An arginine flanked by histidines on the same helix marks the binding site on this target, a MerR family transcriptional regulator from Gammaproteobacteria. The binder is a nanobody, and both chains are numbered sequentially, without an antibody numbering scheme.

Target sequence: MTKQQLSGLLLDDECYLTLNELCQACMTQTEWVIELVEEGILEPAGSEVDNWRFSGPSLSRARTVHHLQHDLGVNMAGAALALDLMEEIKLMRERLSMLERHY

Starting nanobody: EVQLVESGGGLVQPGGSLRLSCAASGFTISKYSMAWFRQAPGKEREFVAESASAELTFYGASVVGRFTMSRDDSKNTVYLQMNSLRAEDTAVYYCAAAKSPLFLDDYDYWGQGTLVTVSS

Predicted structure:
Amino acid sequence: MTKQQLSGLLLDDECYLTLNELCQACMTQTEWVIELVEEGILEPAGSEVDNWRFSGPSLSRARTVHHLQHDLGVNMAGAALALDLMEEIKLMRERLSMLERHY
Amino acid sequence: EVQLVESGGGLVQPGGSLRLSCAASGFTISKYSMAWFRQAPGKEREFVAESASAELTFYGASVVGRFTMSRDDSKNTVYLQMNSLRAEDTAVYYCAAAKSPLFLDDYDYWGQGTLVTVSS
Repeated sequence: MTKQQLSGLLLDDECYLTLNELCQACMTQTEWVIELVEEGILEPAGSEVDNWRFSGPSLSRARTVHHLQHDLGVNMAGAALALDLMEEIKLMRERLSMLERHY
Repeated sequence: EVQLVESGGGLVQPGGSLRLSCAASGFTISKYSMAWFRQAPGKEREFVAESASAELTFYGASVVGRFTMSRDDSKNTVYLQMNSLRAEDTAVYYCAAAKSPLFLDDYDYWGQGTLVTVSS
């Protein structure tokens, strides 16, 4: 069973945030969000900063990177790697949980 | 025993305001991330706000600019100020706590919830 608690941070195809809205949601500066895009952590739709649209797991990923930088002091490249690994671990835990229901 | 007790819910008209409280016992909130979630009938539980520390706060997309979360470590209590309420804000609001919730489903302790109804 897939967990359903993340809908407030998961943006569907029809619901997205602008750059300013994402900054407000994370209580952060536009320069930081732009760095996330440059590092490939966020992949907004749109051709220019002024018309970027952030959807899918963008808010959740930004939150996780902010925690990693704040709590562990990792640089942006390290945060990107850690984020990818943590998301994979979460997926693996869900698969394991479903299998363990049969023991 | 760890407990989180929400209060302040009720019936309010669209455009109105409410302030929710969550009193914690059995632990001190100063070392914890505290969060608000909500769930409307038939819908997924939705992240509303998180105070990971005194300086680190996040808001869900649907409430940005309208809700403000705060914490008072001396009273072991967190608050959610809800302004410009809309019908879609109608839900049971839950307080939650965790020590290091790198993912939002890492919250371990949950309150019973307080109902907010936004209706004309």

The target's arginine, Arg63, forms a salt bridge with Glu50 in the nanobody's CDR2 and hydrogen-bonds to the CDR3 backbone. CDR2 also covers target residues Ala25 to Met27, His66 and His70, while CDR3 reaches Leu68 and Met86. Every structure and every effect on binding described here is computed, not measured. Each variant is built from and compared with the template, the best design so far.

## Variant 1: Y59T

Tyr59 in CDR2 lies against the target's Met27 and shares a backbone hydrogen bond with Ala25. Threonine is predicted to be harmful here, and no reliable pose emerges. Since any residue supplies a backbone, the loss probably involves the ring, which may steady this stretch against Met27.

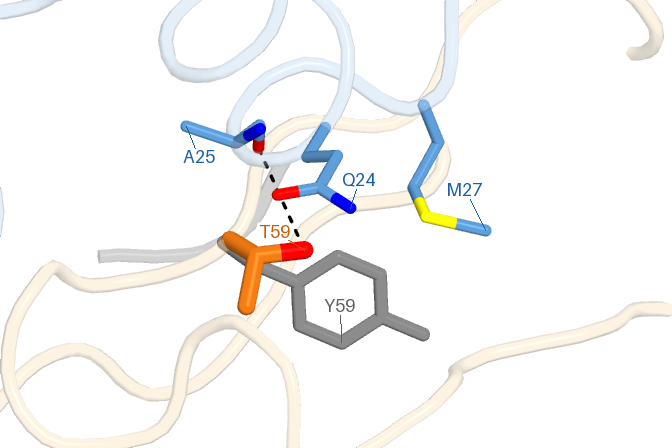
Y59T near target residues Gln24, Ala25 and Met27, with the old side chain gray, the new one orange and the target blue. Dashes in these pictures mark polar contacts in a single prediction; the text follows the consensus of the predictions, so the two can differ.

## Variant 2: L56H

Leu56 in CDR2 rests on the target's His66 and His70. With histidine, computed binding goes up, and this becomes the template. The pose shifts, and the new ring keeps His66 while hydrogen-bonding to the backbone of target Cys26. A side chain with some polarity may suit this partly polar surface better than pure hydrocarbon.

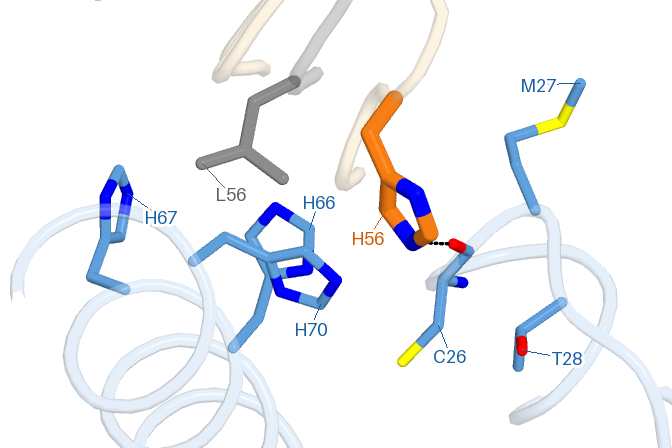
L56H among target residues Cys26, His66 and His70.

## Variant 3: H56L and L102I

His56, which touches the target's Cys26 and His66, reverts to leucine. Isoleucine replaces CDR3's Leu102, which nestles among target His67, Leu68, Leu72 and Met86 and bonds through its backbone to Arg63 and Thr64. The modelled interface deteriorates sharply. In a shifted pose, the links to Cys26, Thr64 and Met86 vanish. The reversion probably contributes, but isoleucine's share cannot be separated.

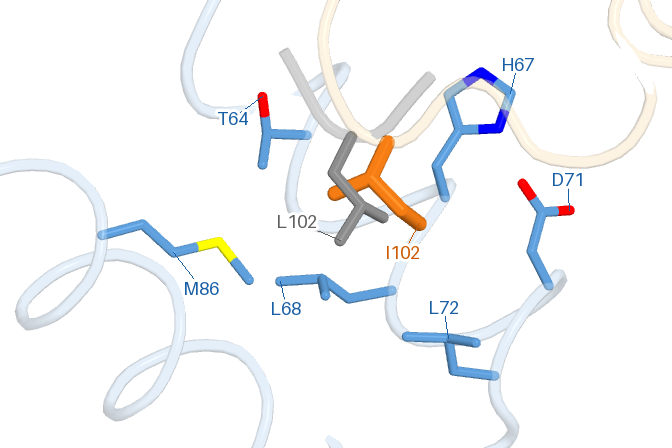
L102I with target residues Thr64, His67, Leu68, Leu72 and Met86.

## Variant 4: L104R

Leu104 in CDR3 leans on the target's Arg63. An arginine in its place makes the modelled interaction much weaker. The positive charges now sit close together, the pose moves, and binder residues Pro101 and Leu102 lose their backbone bonds to Arg63. Repulsion is the likely cause.

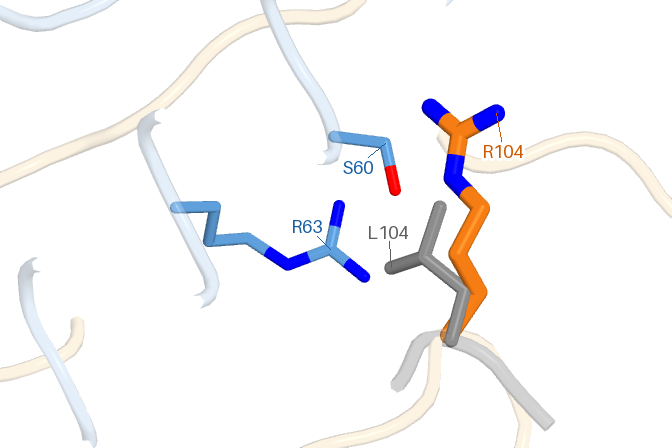
L104R beside target residues Ser60 and Arg63.

## Variant 5: H56N

Asparagine replaces His56, the binder's link to the target's Cys26 backbone and a neighbor of His66. The mutation is predicted to be harmless, with no gain, so the template stays. Asn56 touches His66 but lacks the Cys26 bond, which therefore seems dispensable.

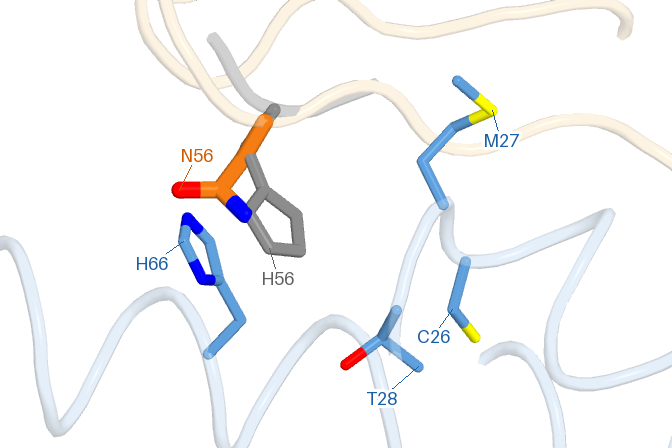
H56N near target residues Cys26, Met27 and His66.

## Variant 6: H56Y

The same histidine, between the target's Cys26 and His66, now becomes tyrosine. Computed binding holds about level, and histidine is retained. Tyr56 contacts His66 and His70, much as leucine did, yet leucine fared worse. Contacts alone do not explain this, though histidine, asparagine and tyrosine all carry a polar group.

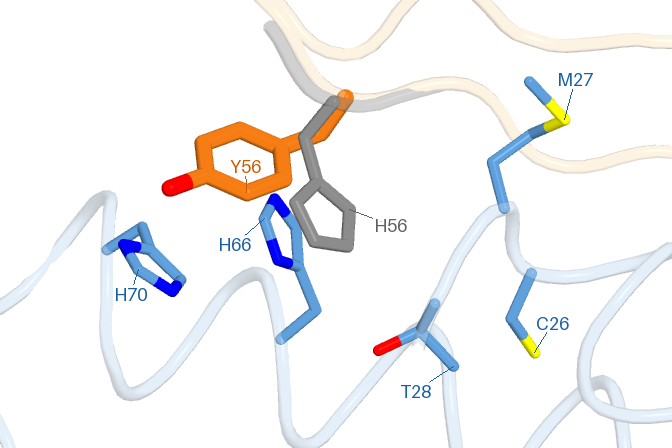
H56Y with target residues Cys26, His66 and His70.

## Variant 7: Y59R and S100D

Arginine replaces Tyr59, which lies on the target's Ala25 and Met27, and aspartate replaces Ser100 in CDR3, which grazes the target's Asp71. Together they are predicted to be very harmful, leaving no trustworthy pose. Losing the ring and placing an acid near an acid are both plausible causes.

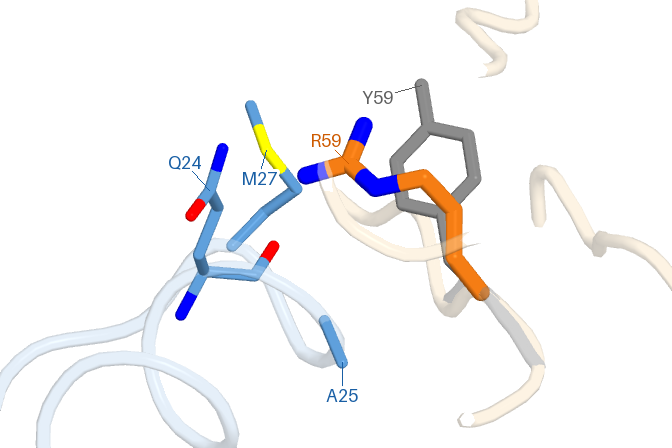
Y59R, laid onto the earlier design's pose, near target residues Gln24, Ala25 and Met27.

## Variant 8: Y107E

Tyr107 in CDR3 only brushes the target's Arg63. With glutamate, computed binding goes down steeply and the complex cannot be placed with confidence. So slight a contact does not explain the result. The tyrosine may instead support the shape of CDR3.

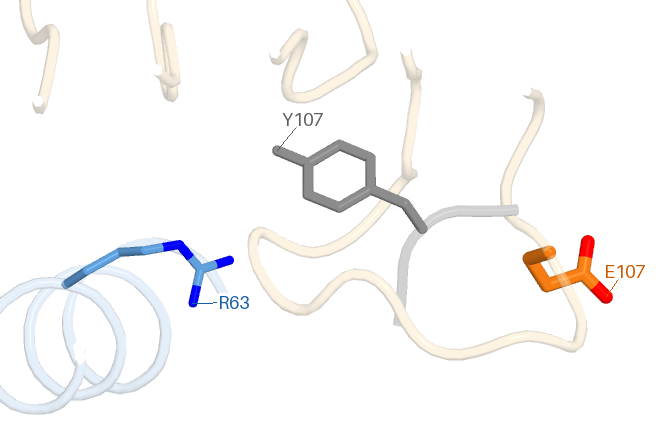
Y107E, laid onto the earlier design's pose, near the target's Arg63.

## Variant 9: A54D

Ala54 in CDR2 has no consistent contact with the target. Aspartate is predicted to be helpful and joins His56 in the template. It hydrogen-bonds to the target's His66, and the binder's His56 now also reaches Met27. A carboxylate is a good acceptor for a histidine NH, which likely gives this idle position a role.

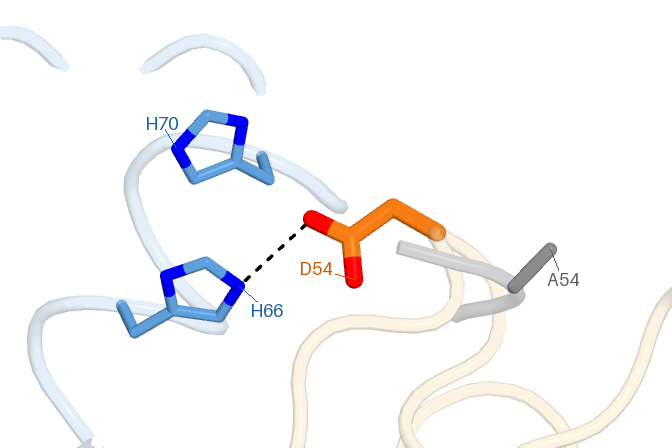
A54D near target residues His66 and His70, with the old binder laid onto the new pose.

## Variant 10: A52T and S53R

In CDR2, Ala52 just reaches the target's His67 and Ser53 just reaches Asp71. With threonine and arginine, the modelled interface improves, and both mutations enter the template. Thr52 fits against His66 and His67, while Arg53 forms a salt bridge with Asp71. The binder's Asp54 gains contact with His70 but also sits near Asp71, a repulsion the arginine may offset. Added packing and charge pairing could both help, and neither mutation is tested alone.

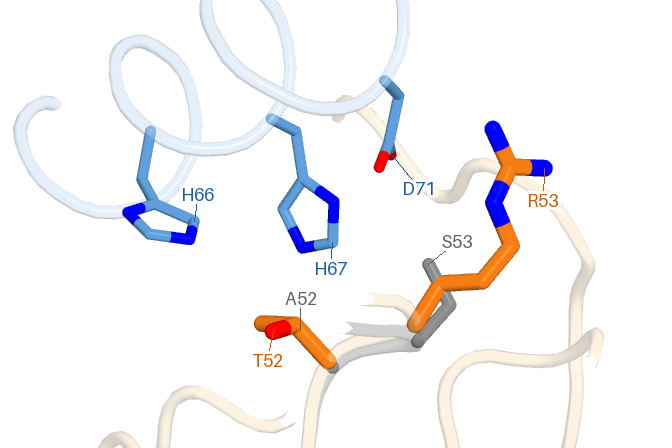
A52T and S53R facing target residues His66, His67 and Asp71.

## Variant 11: F58W

Phe58 in CDR2 sits among the target's Cys26, Arg63 and His66. Tryptophan leaves the modelled interaction far weaker. It keeps those neighbors and adds Leu59 and Ala62, but the binder's Ser100 loses a hydrogen bond to Asp71 and Phe103 leaves target Leu83. The larger ring may wedge the partners out of register, so extra contacts need not mean a better fit.

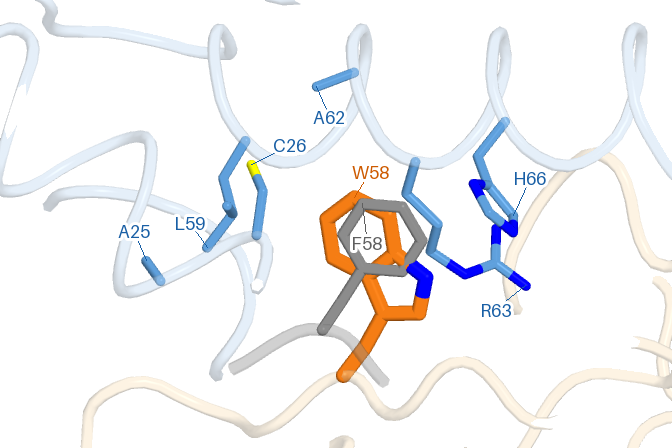
F58W among target residues Cys26, Leu59, Ala62, Arg63 and His66.

## Variant 12: L102V

Valine shortens Leu102, which spans the target's His67, Leu68, Leu72 and Met86 and bonds through its backbone to Arg63 and Thr64. Computed binding is essentially unchanged, and leucine stays. Val102 retains only Leu68 and Met86, suggesting that these hydrophobic contacts suffice. New packing of binder Phe47 on Arg63 and Leu104 on target Ser60 may also compensate.

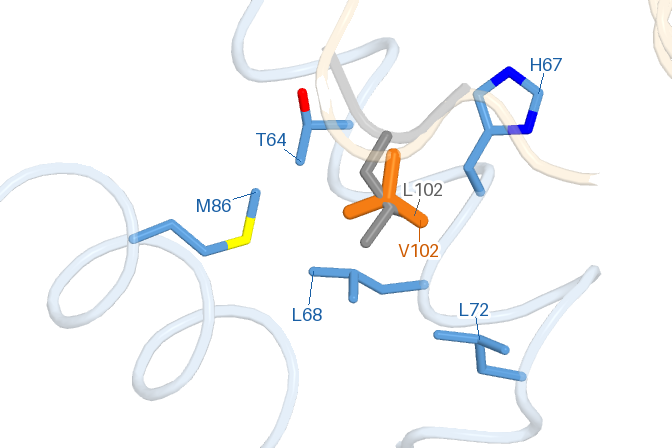
L102V with target residues His67, Leu68, Leu72 and Met86.

## Variant 13: H56Y and P101S

Tyrosine replaces His56, which touches the target's Cys26, Met27 and His66. Serine replaces CDR3's Pro101, which rests on His67 and makes a backbone bond to Arg63. The modelled interface deteriorates markedly. Tyr56 meets His66 and His70, Ser101 hydrogen-bonds to His67 instead of Arg63, and the binder's Asp54 loses its bond to His66. Tyrosine was tolerated earlier, which casts suspicion on losing proline's rigidity, but that template lacked Asp54, so the cause remains uncertain.

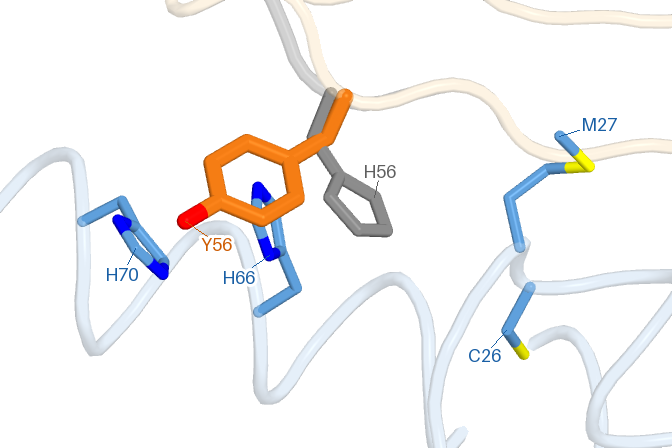
H56Y near target residues Cys26, Met27, His66 and His70.

## Variant 14: Y59G and Y107G

Glycine replaces both Tyr59, on the target's Ala25 and Met27, and Tyr107, at the fringe of Arg63. A large drop in computed binding follows. Gly59 keeps the backbone bond to Ala25 but loses Met27, and Gly107 has no steady contact. The pose shifts, parting binder Arg53 from Asp71 and Asp54 from His66. Either missing ring could loosen the loops, and the backbone bond alone appears insufficient.

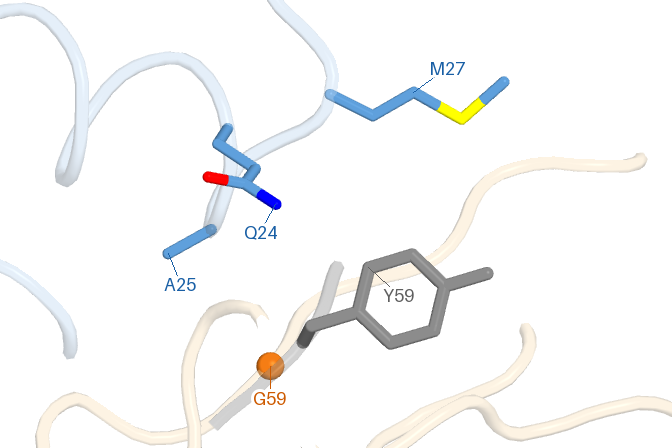
Y59G near target residues Gln24, Ala25 and Met27.

## Variant 15: D54S

The binder's Asp54 hydrogen-bonds to the target's His66, touches His70 and lies near Asp71. Changing it to serine is predicted to be harmful. The pose shifts, and Ser54 hardly reaches either histidine. The carboxylate's interaction with them apparently outweighs any repulsion from Asp71.

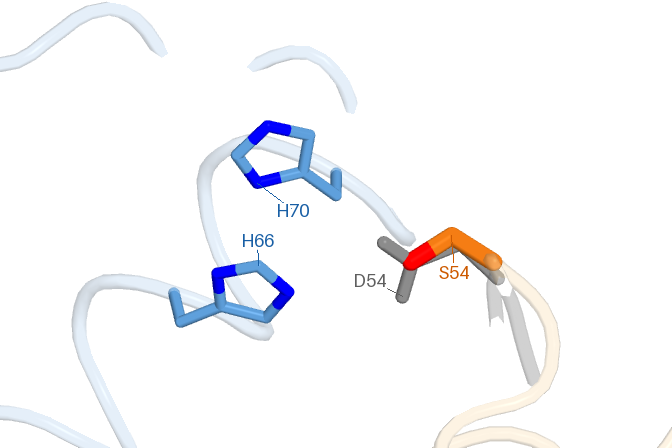
D54S beside target residues His66 and His70.

## Variant 16: L104P

Proline replaces the binder's Leu104 where it meets the target's Arg63. The modelled interaction is about as strong as before, and the template is kept. Pro104 touches target Ser60 and takes over backbone bonding to Arg63 from Pro101 and Leu102, while the binder's Asp105 gains a salt bridge to that arginine. These exchanges seem to balance, and proline brings no opposing charge.

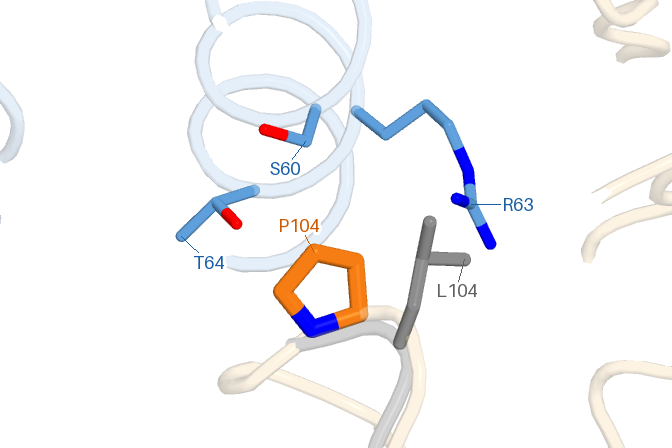
L104P near target residues Ser60, Arg63 and Thr64.

## Variant 17: Y107K

Lysine replaces the binder's Tyr107, at the edge of the target's Arg63. Computed binding goes down. Lys107 puts a like charge near Arg63, and the binder's Ser100 loses its bond to Asp71. Repulsion may contribute, but glutamate was also unfavorable, so loss of the ring's support for CDR3 better fits both results.

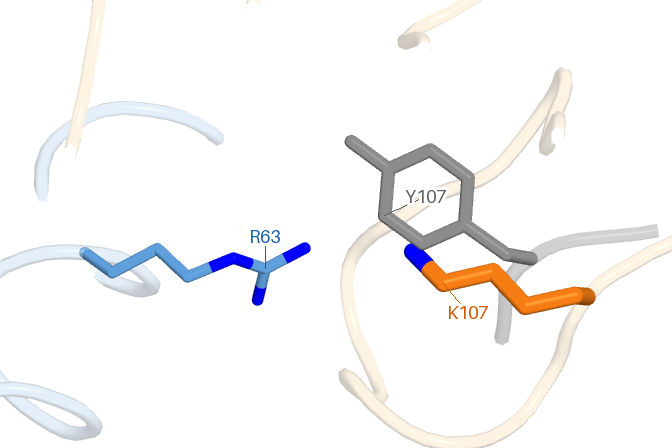
Y107K beside the target's Arg63.

## What the target asks of a binder

The best design is variant 10, carrying A52T, S53R, A54D and L56H. Its predicted binding is far stronger than that of the starting nanobody, and its interface is modelled with confidence.

Final sequence: EVQLVESGGGLVQPGGSLRLSCAASGFTISKYSMAWFRQAPGKEREFVAESTRDEHTFYGASVVGRFTMSRDDSKNTVYLQMNSLRAEDTAVYYCAAAKSPLFLDDYDYWGQGTLVTVSS

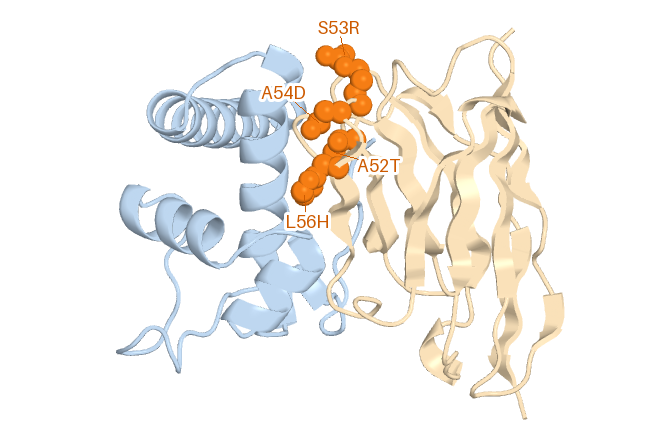
The whole final complex, with the target pale blue, the binder pale orange and the side chains that differ from the start as orange spheres.

The predictions favor a CDR2 that complements the target's polar helix. Binder Glu50 pairs with Arg63, Asp54 with His66, and Arg53 with Asp71, the last supported only together with Thr52 against the histidines. Position 56 does better with histidine, asparagine or tyrosine than with leucine. Phenylalanine suits position 58, and tyrosine at 59 covers the target's Met27.

In CDR3, they favor a hydrophobic side chain at 102, leucine or valine, against the target's Leu68 and Met86, and an uncharged leucine or proline at 104. Tyr107 is worth keeping despite its slight contact, as is Pro101 on less certain evidence. The changes to avoid, by these predictions, are positive charge beside the target's Arg63, a bulkier ring at binder position 58, a shorter side chain at 54, and removal of the tyrosine at 59 or 107.